Interviewer: The target is a replication-relaxation family protein from Evansella, possibly one domain of it: MIHRDKQIIKAVEKFRCLERYHIERMFFNHCQRPQNNANISLKRLRDRGYLVKAPSRMPYVYIPKSNTSIKRNSNKIDHFLAIADTFIDLAQPKTFDIEPRFNADVRPDIWVVFRNSPFYFEVQRTVYSQKVMQKKIDLYEEFYKSGEWQSFKWQPKNKKVFPYVILLSDCKYDLKTKNVKVFQFKSVHDILITLQTAK

The starting nanobody, numbered sequentially along its chain, is: QVQLQESGGGLVQAGGSLRLSCAASGSIFGIYFMGWYRQAPGKEREQVAGIYSDGSTNYADSVKGRFTISRDNDTVYLQMNSLKPEDTAVYYCAALIELKSSPGTPYLYWGQGTQVTVSS

A model of the two together, with the target as the first chain:
Amino acid sequence: MIHRDKQIIKAVEKFRCLERYHIERMFFNHCQRPQNNANISLKRLRDRGYLVKAPSRMPYVYIPKSNTSIKRNSNKIDHFLAIADTFIDLAQPKTFDIEPRFNADVRPDIWVVFRNSPFYFEVQRTVYSQKVMQKKIDLYEEFYKSGEWQSFKWQPKNKKVFPYVILLSDCKYDLKTKNVKVFQFKSVHDILITLQTAK
Amino acid sequence: QVQLQESGGGLVQAGGSLRLSCAASGSIFGIYFMGWYRQAPGKEREQVAGIYSDGSTNYADSVKGRFTISRDNDTVYLQMNSLKPEDTAVYYCAALIELKSSPGTPYLYWGQGTQVTVSS
Repeated sequence: MIHRDKQIIKAVEKFRCLERYHIERMFFNHCQRPQNNANISLKRLRDRGYLVKAPSRMPYVYIPKSNTSIKRNSNKIDHFLAIADTFIDLAQPKTFDIEPRFNADVRPDIWVVFRNSPFYFEVQRTVYSQKVMQKKIDLYEEFYKSGEWQSFKWQPKNKKVFPYVILLSDCKYDLKTKNVKVFQFKSVHDILITLQTAK
Repeated sequence: QVQLQESGGGLVQAGGSLRLSCAASGSIFGIYFMGWYRQAPGKEREQVAGIYSDGSTNYADSVKGRFTISRDNDTVYLQMNSLKPEDTAVYYCAALIELKSSPGTPYLYWGQGTQVTVSS
């Protein structure tokens, strides 16, 4: 198995599922025929039993054979594809943790370092009520108050930083916070053209 | 409710000048960012200039030295000098605004756009 094949498998495992588009952008972007090269590798990895495809999906969605738990869960697949889209649109940041876990009850979709600043992302595909979204944001306030975030290894030694929360949603929410800053955008493109805090 | 009111667009000869303005109104707690964007037919929307709450600015390479962004309270301006036909586009104001009714949760608002046409 060539080195790139191992990297592709690891990426599909990390992201839980990926489309050819993501693999193309991650591993074949500099190739003359990146779509063809990605298809050849993905076919080989499927034929050798490392990847499976999700049923009845176009474009094809690839799932790692090592963990097929989401294979038939269309909502979970769409969720992880949106996270993968976010990764690509942020220009593949080196620090990108999917569904980080804490002692607190908050469950961000992403923890990422982008332009030298830490962020939590809420990537929303489904329209939630104002009340449900406010409850999700209240968990970030509880997390802030818990102090758990102050001991993380990525923290600067001087003043501790609570990451900004980015809410990616087509819907505008009238949310309230005390300590946590929640920036609302419809797309990563809107972030890229407005937030330039780490020049 | 936030409104971004743009003005100052129009038709101008190459080498001429225009000044765009955009006023944000509403129960505003604060504005983190105001900026100007443009979209020519068949092209993607691109940033022209931005100004942050700390006063720092940025510009697209294509407009550096010709355009100047400035801000007075909740109004942003774009002074456009030495205009070229390639500056022809719809110009949009955008602002990252925190409302008094939604503390801690800024949102990106967009204006309706104003046409700038530079004839040769």

Designer: Every structure and binding change here is a computational prediction, not a measurement.

Interviewer: What are p.Phe33Ser and p.Ser102Glu together likely to do to binding?

Designer: Likely diminish it greatly. In the starting design, our baseline, CDR1's Phe33 rests against the target's Thr194, while CDR3's Ser102 only grazes target residues Asp174 to Lys176. Serine removes the ring, and glutamate might repel Asp174, but the variant has no reliable pose to check this against.

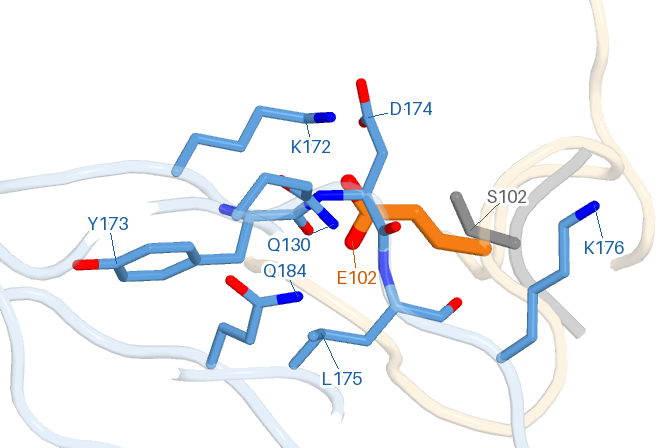
The p.Ser102Glu substitution is overlaid near target Asp174, Leu175 and Lys176, with the old side chain gray, the new one orange and the target blue. Throughout, dashed lines are the polar contacts of just the one model drawn; the text counts only contacts that most of the models share.

Interviewer: Suppose p.Tyr32Phe, p.Asn58Ser and p.Leu108Arg were present. Would the nanobody become a poorer binder?

Designer: Yes, a much poorer one in the prediction, with no dependable placement. Binder Tyr32 and Asn58 hydrogen-bond to the target's Lys181 and Gln196; phenylalanine lacks the hydroxyl, and serine has less reach. CDR3's Leu108 lies against target Phe185, Asp190 and Thr194, a partly oily patch that may not suit arginine.

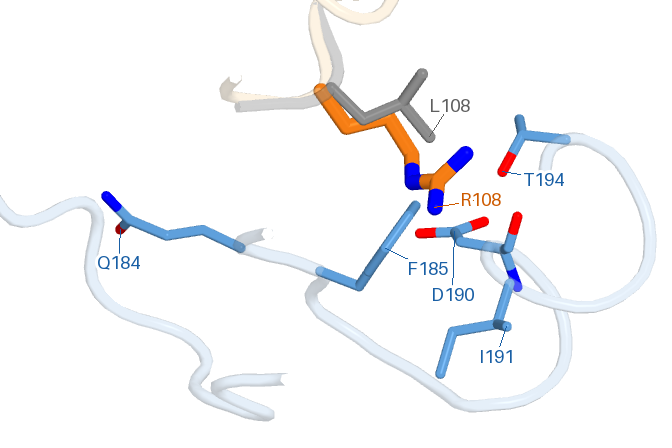
The p.Leu108Arg substitution is overlaid beside target Phe185, Asp190 and Thr194.

Interviewer: Do p.Gly104Arg and p.Thr105Tyr hurt binding?

Designer: Yes, they are predicted to hurt it badly. Originally, CDR3's Gly104 pairs backbones with the target's Val182, and Thr105 hydrogen-bonds to the backbone of target Leu175. The bulkier residues may not fit there. The binder moves, with Arg104 forming salt bridges to target Glu19 and Asp85, and Tyr105 meeting target Gln124 and Arg125.

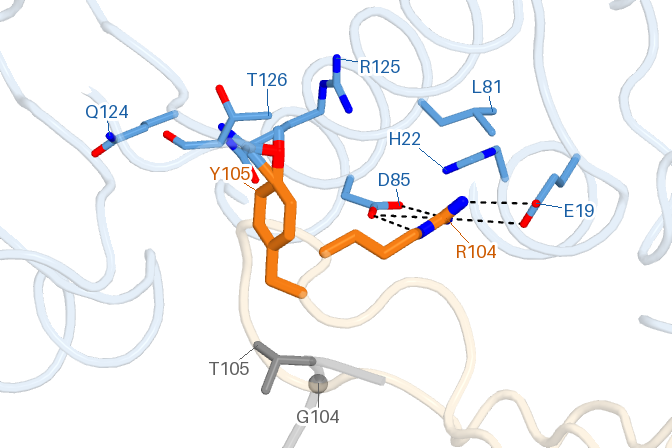
The p.Gly104Arg and p.Thr105Tyr substitutions are overlaid near target Glu19, Asp85, Gln124 and Arg125.

Interviewer: Tell me whether p.Tyr52Phe, p.Pro103Thr and p.Pro106Ala tend to improve or spoil binding.

Designer: They tend to spoil predicted binding severely. At CDR2 position 52, losing the hydroxyl removes hydrogen bonds to the target's Thr194 and Gln196 backbones. In CDR3, Thr103 gives up proline's packing against target Lys176, and Ala106 no longer touches target Lys181, though it gains backbone pairing with Val182. I can't apportion the loss among them.

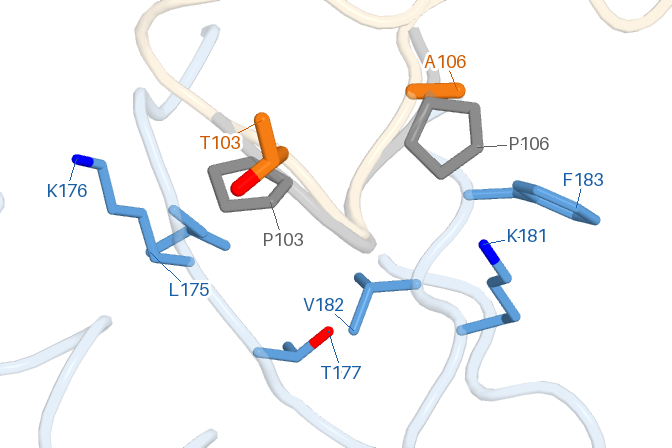
The p.Pro106Ala and p.Pro103Thr substitutions appear with target Lys176, Thr177, Lys181 and Phe183.

Interviewer: Categorise the combination of p.Ser102Glu, p.Pro103Lys and p.Leu108Val: affinity-enhancing, affinity-reducing or affinity-neutral.

Designer: Strongly affinity-reducing, as modelled, and the pose is uncertain. Lysine replaces the binder's rigid Pro103 with a flexible positive charge beside the target's Lys176. Valine may fall short of target Phe185, which leucine reaches, and glutamate again risks repelling target Asp174.

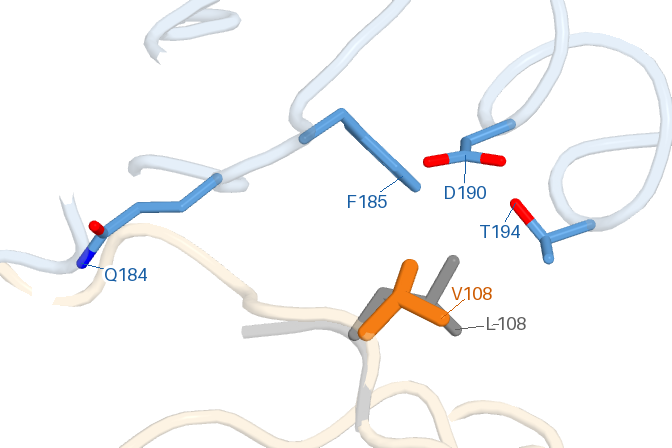
The p.Leu108Val substitution is overlaid near target Phe185, Asp190 and Thr194.

Interviewer: What are p.Tyr52Pro and p.Leu108Ile likely to do to binding?

Designer: Likely weaken it sharply, leaving no trustworthy pose. Proline removes the ring lying against the target's Thr194 and Gln196, and could distort CDR2. Isoleucine is as oily as leucine but branches nearer the backbone, so it may fit differently against target Phe185.

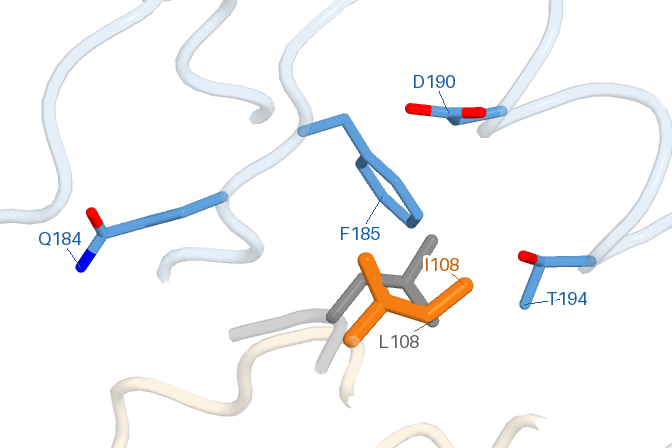
The p.Leu108Ile substitution is shown with target Gln184, Phe185, Asp190 and Thr194.

Interviewer: Suppose we had p.Asn58Gly and p.Gly104Ser. Would that be a poorer binder?

Designer: Yes, it is predicted to be poorer. The binder shifts, losing Asn58's hydrogen bond to the target's Gln196. Ser104's backbone bonds to target Arg25 in place of Thr177 and Val182. Even a small side chain may be awkward at 104, although the CDR2 change could also be responsible.

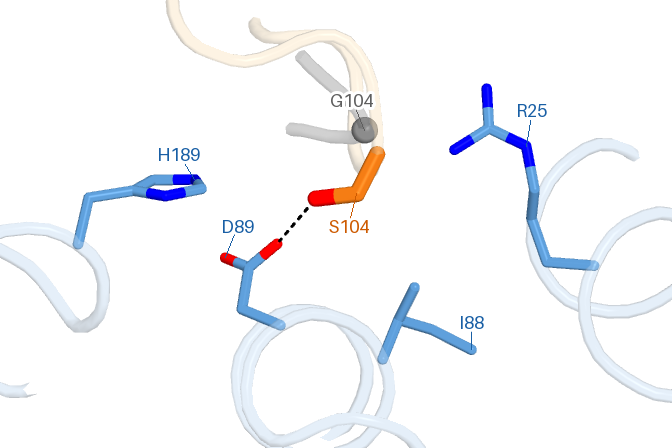
The p.Gly104Ser substitution is overlaid near target Arg25, Ile88, Asp89 and His189.

Interviewer: Do p.Phe33Met, p.Tyr107Thr and p.Tyr109Lys hurt binding?

Designer: Yes, the expected loss is large, and no convincing complex emerges. Aromatic rings disappear from binder position 33, against the target's Thr194, and from CDR3 positions 107 and 109, against target Lys172. A ring can lie along lysine's hydrocarbon stem, whereas another lysine brings a like charge, which may contribute.

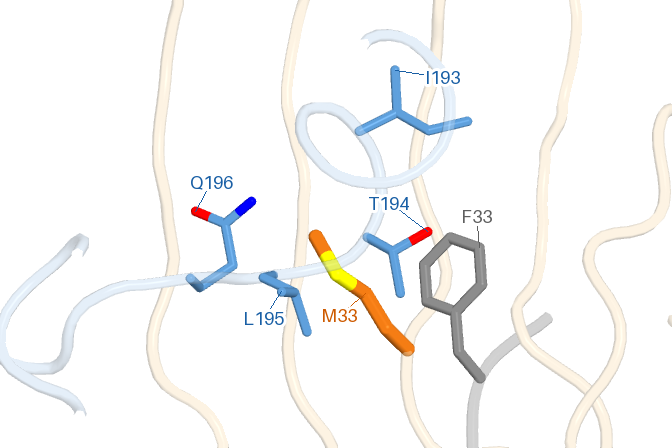
The p.Phe33Met substitution is shown beside target Ile193, Thr194, Leu195 and Gln196.

Interviewer: Would you say p.Glu98Trp and p.Ser102Thr tend to improve or spoil binding?

Designer: They tend to spoil it considerably in the prediction. CDR3's Glu98 forms a salt bridge with the target's Lys181, which uncharged tryptophan cannot reproduce. The binder docks differently, with Trp98 just brushing target Arg25 and Thr102 against target His189. Bulk may matter here as well as charge.

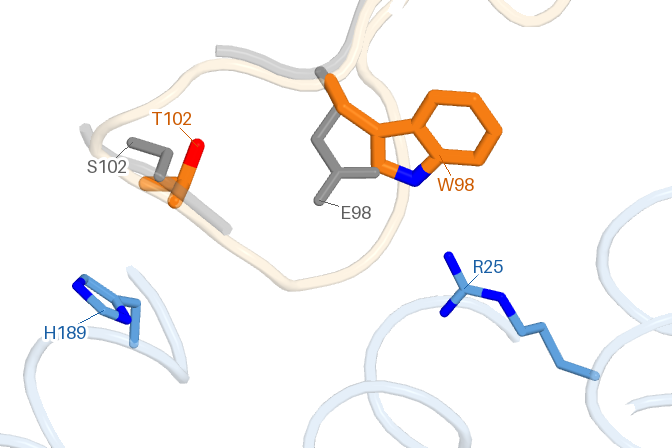
The p.Ser102Thr and p.Glu98Trp substitutions are overlaid near target Arg25 and His189.

Interviewer: Categorise p.Ser102Ala with p.Gly104Asn and p.Pro106Arg.

Designer: Affinity-reducing, by prediction. The binder relocates: Ala102 meets the target's His189, Asn104 makes little contact, and Arg106 forms salt bridges with target Glu19 and Asp85. These apparently don't compensate for leaving the target strand from Lys181 to Gln184, where Gly104 and Pro106 pair backbones.

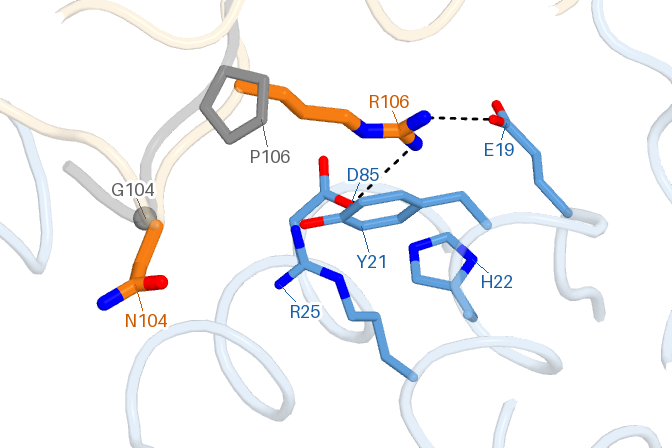
The p.Pro106Arg and p.Gly104Asn substitutions are overlaid near target Glu19, Tyr21, Arg25 and Asp85.

Interviewer: What are p.Phe33Tyr, p.Asn58Arg and p.Tyr107Gly likely to do to binding?

Designer: Likely almost nothing, so the baseline stays. Tyr33 keeps a ring against the target's Thr194. Arg58 trades target Gln196 for a hydrogen bond to Leu192's backbone, but approaches the like-charged target Arg115. Gly107 gives up most contact with target Lys172 and Gln184, while binder Leu108's backbone gains a bond to Lys172. The ring at 107 seems dispensable.

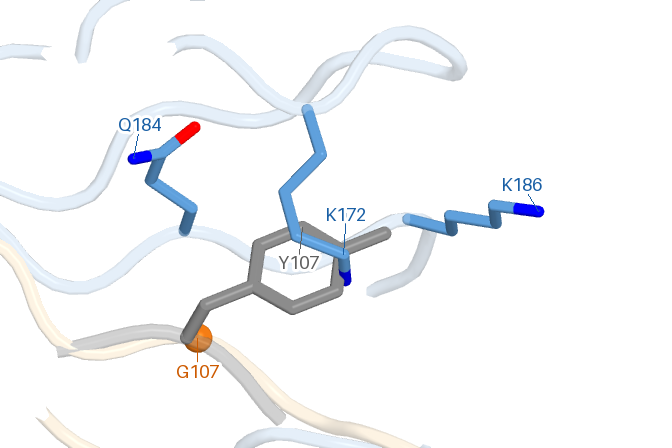
The p.Tyr107Gly substitution appears with target Lys172, Gln184 and Lys186.

Interviewer: Suppose p.Phe33Gln, p.Ser102Met and p.Pro103Ile were present. Would the binder be poorer?

Designer: Yes, far poorer as computed, with no credible placement. The binder again loses its ring against the target's Thr194 and its proline against target Lys176, while methionine adds bulk near target Asp174. Isoleucine is nonpolar, but lacks proline's hold on the backbone, which may help shape this loop.

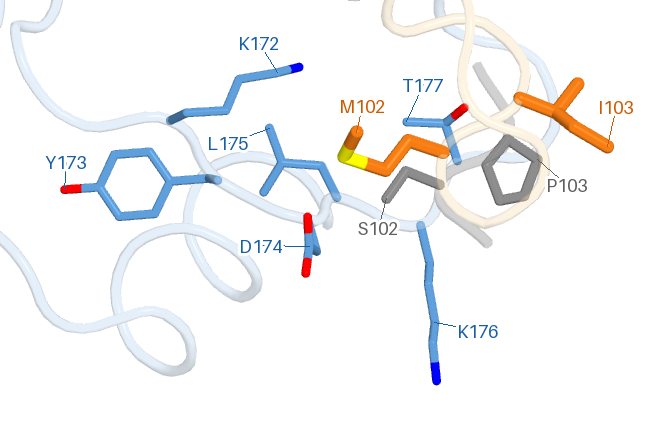
The p.Ser102Met and p.Pro103Ile substitutions appear beside target Asp174, Leu175, Lys176 and Thr177.

Interviewer: Do p.Tyr52Val, p.Pro106Leu and p.Tyr107Ser hurt binding?

Designer: No, they are predicted to help, and this becomes the baseline. Leu106 still packs against the target's Lys181 and Phe183, and now pairs backbones with Val182 as well as Gln184, plausibly because it has the amide hydrogen proline lacks. Ser107 hydrogen-bonds to target Gln184. Binder Ser102 and Leu108 gain bonds to target Asp174 and Lys172, respectively.

There are costs: Val52 touches only target Gln196, without tyrosine's hydrogen bonds, and binder Tyr32 and Glu98 let go of Lys181. Those contacts appear negotiable, but the gain belongs to the whole set.

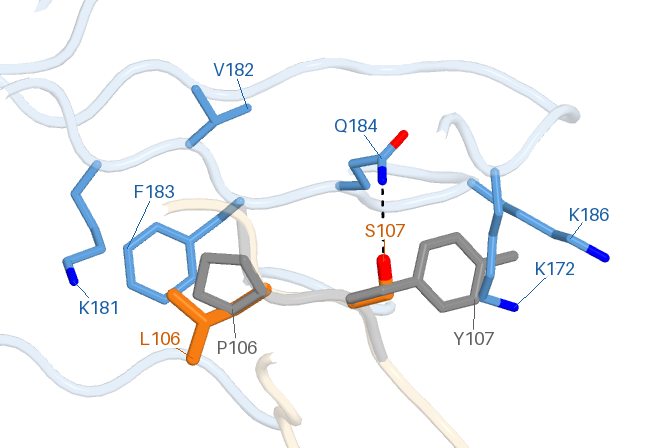
The p.Pro106Leu and p.Tyr107Ser substitutions appear with target Lys172 and Lys181 through Gln184.

Interviewer: On that baseline, do p.Thr105Val and p.Leu106Ala tend to improve or spoil binding?

Designer: They seem to do neither in the prediction, so they aren't kept. Val105 loses threonine's hydrogen bond to the target's Leu175 backbone but adds packing against Lys176, and binder Ser102 bonds to that backbone instead. Ala106 loses contact with target Lys181 yet keeps its backbone pairing, which may matter more than side-chain size.

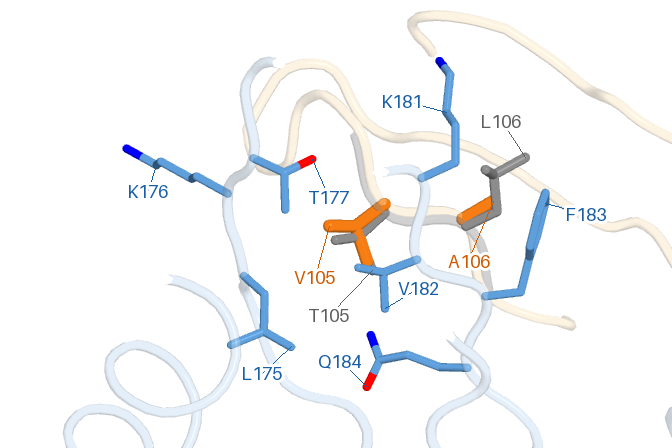
The p.Thr105Val and p.Leu106Ala substitutions appear with target Leu175, Lys176, Val182 and Phe183.

Interviewer: How would you categorise p.Tyr32Leu with p.Val52Phe?

Designer: Affinity-neutral, as modelled, and the baseline stands. Leu32 still packs against the target's Phe183, though it loses the hydrogen bond Tyr32 makes in this baseline to target Gln196's backbone. Phe52 touches target Ala198 rather than Gln196. Both positions seem fairly tolerant, so phenylalanine at 52 may not explain the fourth round's loss.

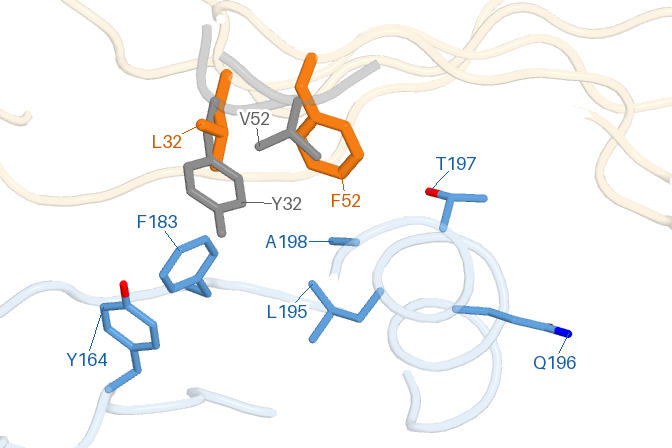
The p.Tyr32Leu and p.Val52Phe substitutions appear with target Phe183, Gln196 and Ala198.

Interviewer: What are p.Thr105Ile and p.Leu106Val likely to do to binding?

Designer: Likely enhance it, and the pair joins the baseline. Ile105 gives up threonine's hydrogen bond but puts more hydrocarbon against the target's Leu175, Val182 and Gln184. Val106 keeps leucine's packing and backbone pairing. Both residues branch near the backbone and favor extended conformations, which may suit lying alongside a target strand. Binder Tyr32 and Glu98 also regain target Lys181, though Tyr32 leaves Phe183 and Gly104 loses its bond to target Thr177.

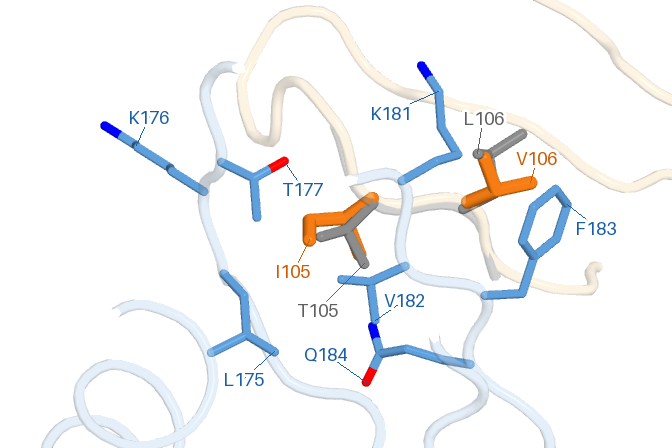
The p.Thr105Ile and p.Leu106Val substitutions appear with target Leu175 and Lys181 through Gln184.

Interviewer: Suppose p.Ile105Pro and p.Leu108Ile were added. Would the binder become poorer?

Designer: Yes, much poorer by prediction, so neither is retained. Pro105 touches the same target residues, but neighboring Gly104 loses its pairing with target Val182, Pro103 leaves target Lys176, and Ser102 loses its bond to target Leu175. That suggests proline distorts the loop. Meanwhile, Ile108 keeps the target's Thr194 but loses Phe185 and Asp190. Either substitution could be costly.

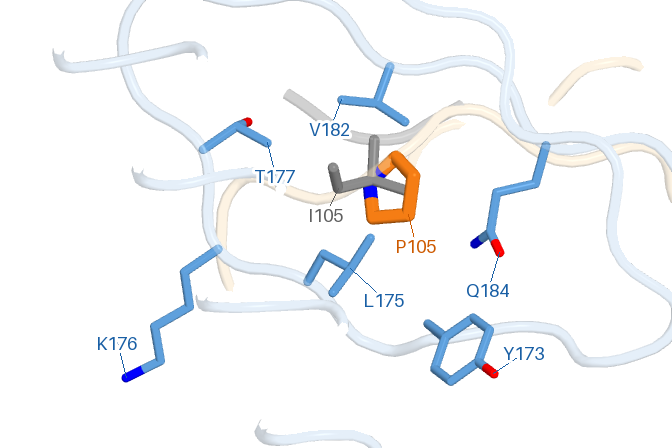
The p.Ile105Pro substitution appears with target Leu175, Lys176, Val182 and Gln184.

Interviewer: Which design comes out best overall?

Designer: The one from round sixteen, carrying p.Tyr52Val, p.Thr105Ile, p.Pro106Val and p.Tyr107Ser relative to the start. It is predicted to bind far better than the starting nanobody, with a confidently modelled interface.

Its sequence is: QVQLQESGGGLVQAGGSLRLSCAASGSIFGIYFMGWYRQAPGKEREQVAGIVSDGSTNYADSVKGRFTISRDNDTVYLQMNSLKPEDTAVYYCAALIELKSSPGIVSLYWGQGTQVTVSS

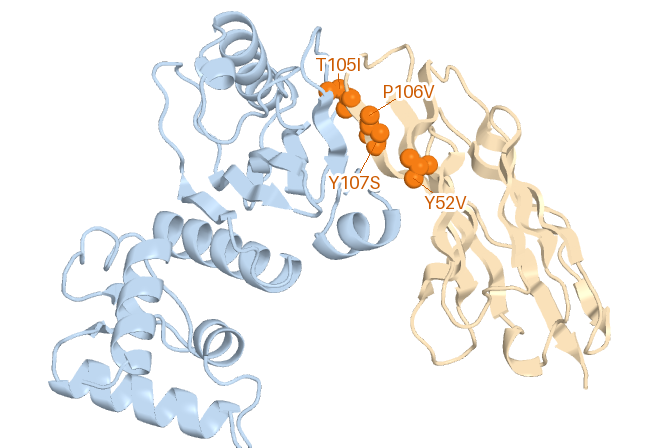
The whole final complex shows the target in pale blue and the binder in pale orange, with side chains that differ from the start as orange spheres.

Interviewer: So what does this target want from a binder?

Designer: The predictions favor a CDR3 that runs along the target strand from Lys181 to Phe185, pairing backbones through binder positions 104 and 106. They favor glycine at 104, branched nonpolar residues at 105 and 106, and a small residue such as serine at 107. Ser102 and Pro103 hold the neighboring target loop, and Leu108 covers target Phe185, Asp190 and Thr194.

Around that core, they favor an aromatic ring at binder position 33 against target Thr194, with Glu98 facing target Lys181 and Tyr109 against target Lys172. Binder Leu96 on target Phe183 and Phe185, and framework Tyr37 and Trp110 on target Ile193, also contribute contacts but are never varied. Positions 32 and 52 allow some freedom.

The predictions disfavor tyrosine or proline at 105, arginine at 106, and losing the ring at 33. Every variant replacing Ser102, Pro103, Gly104 or Leu108 also fares worse, even with a similar residue. Since substitutions always come in groups, these preferences remain inferences about each position.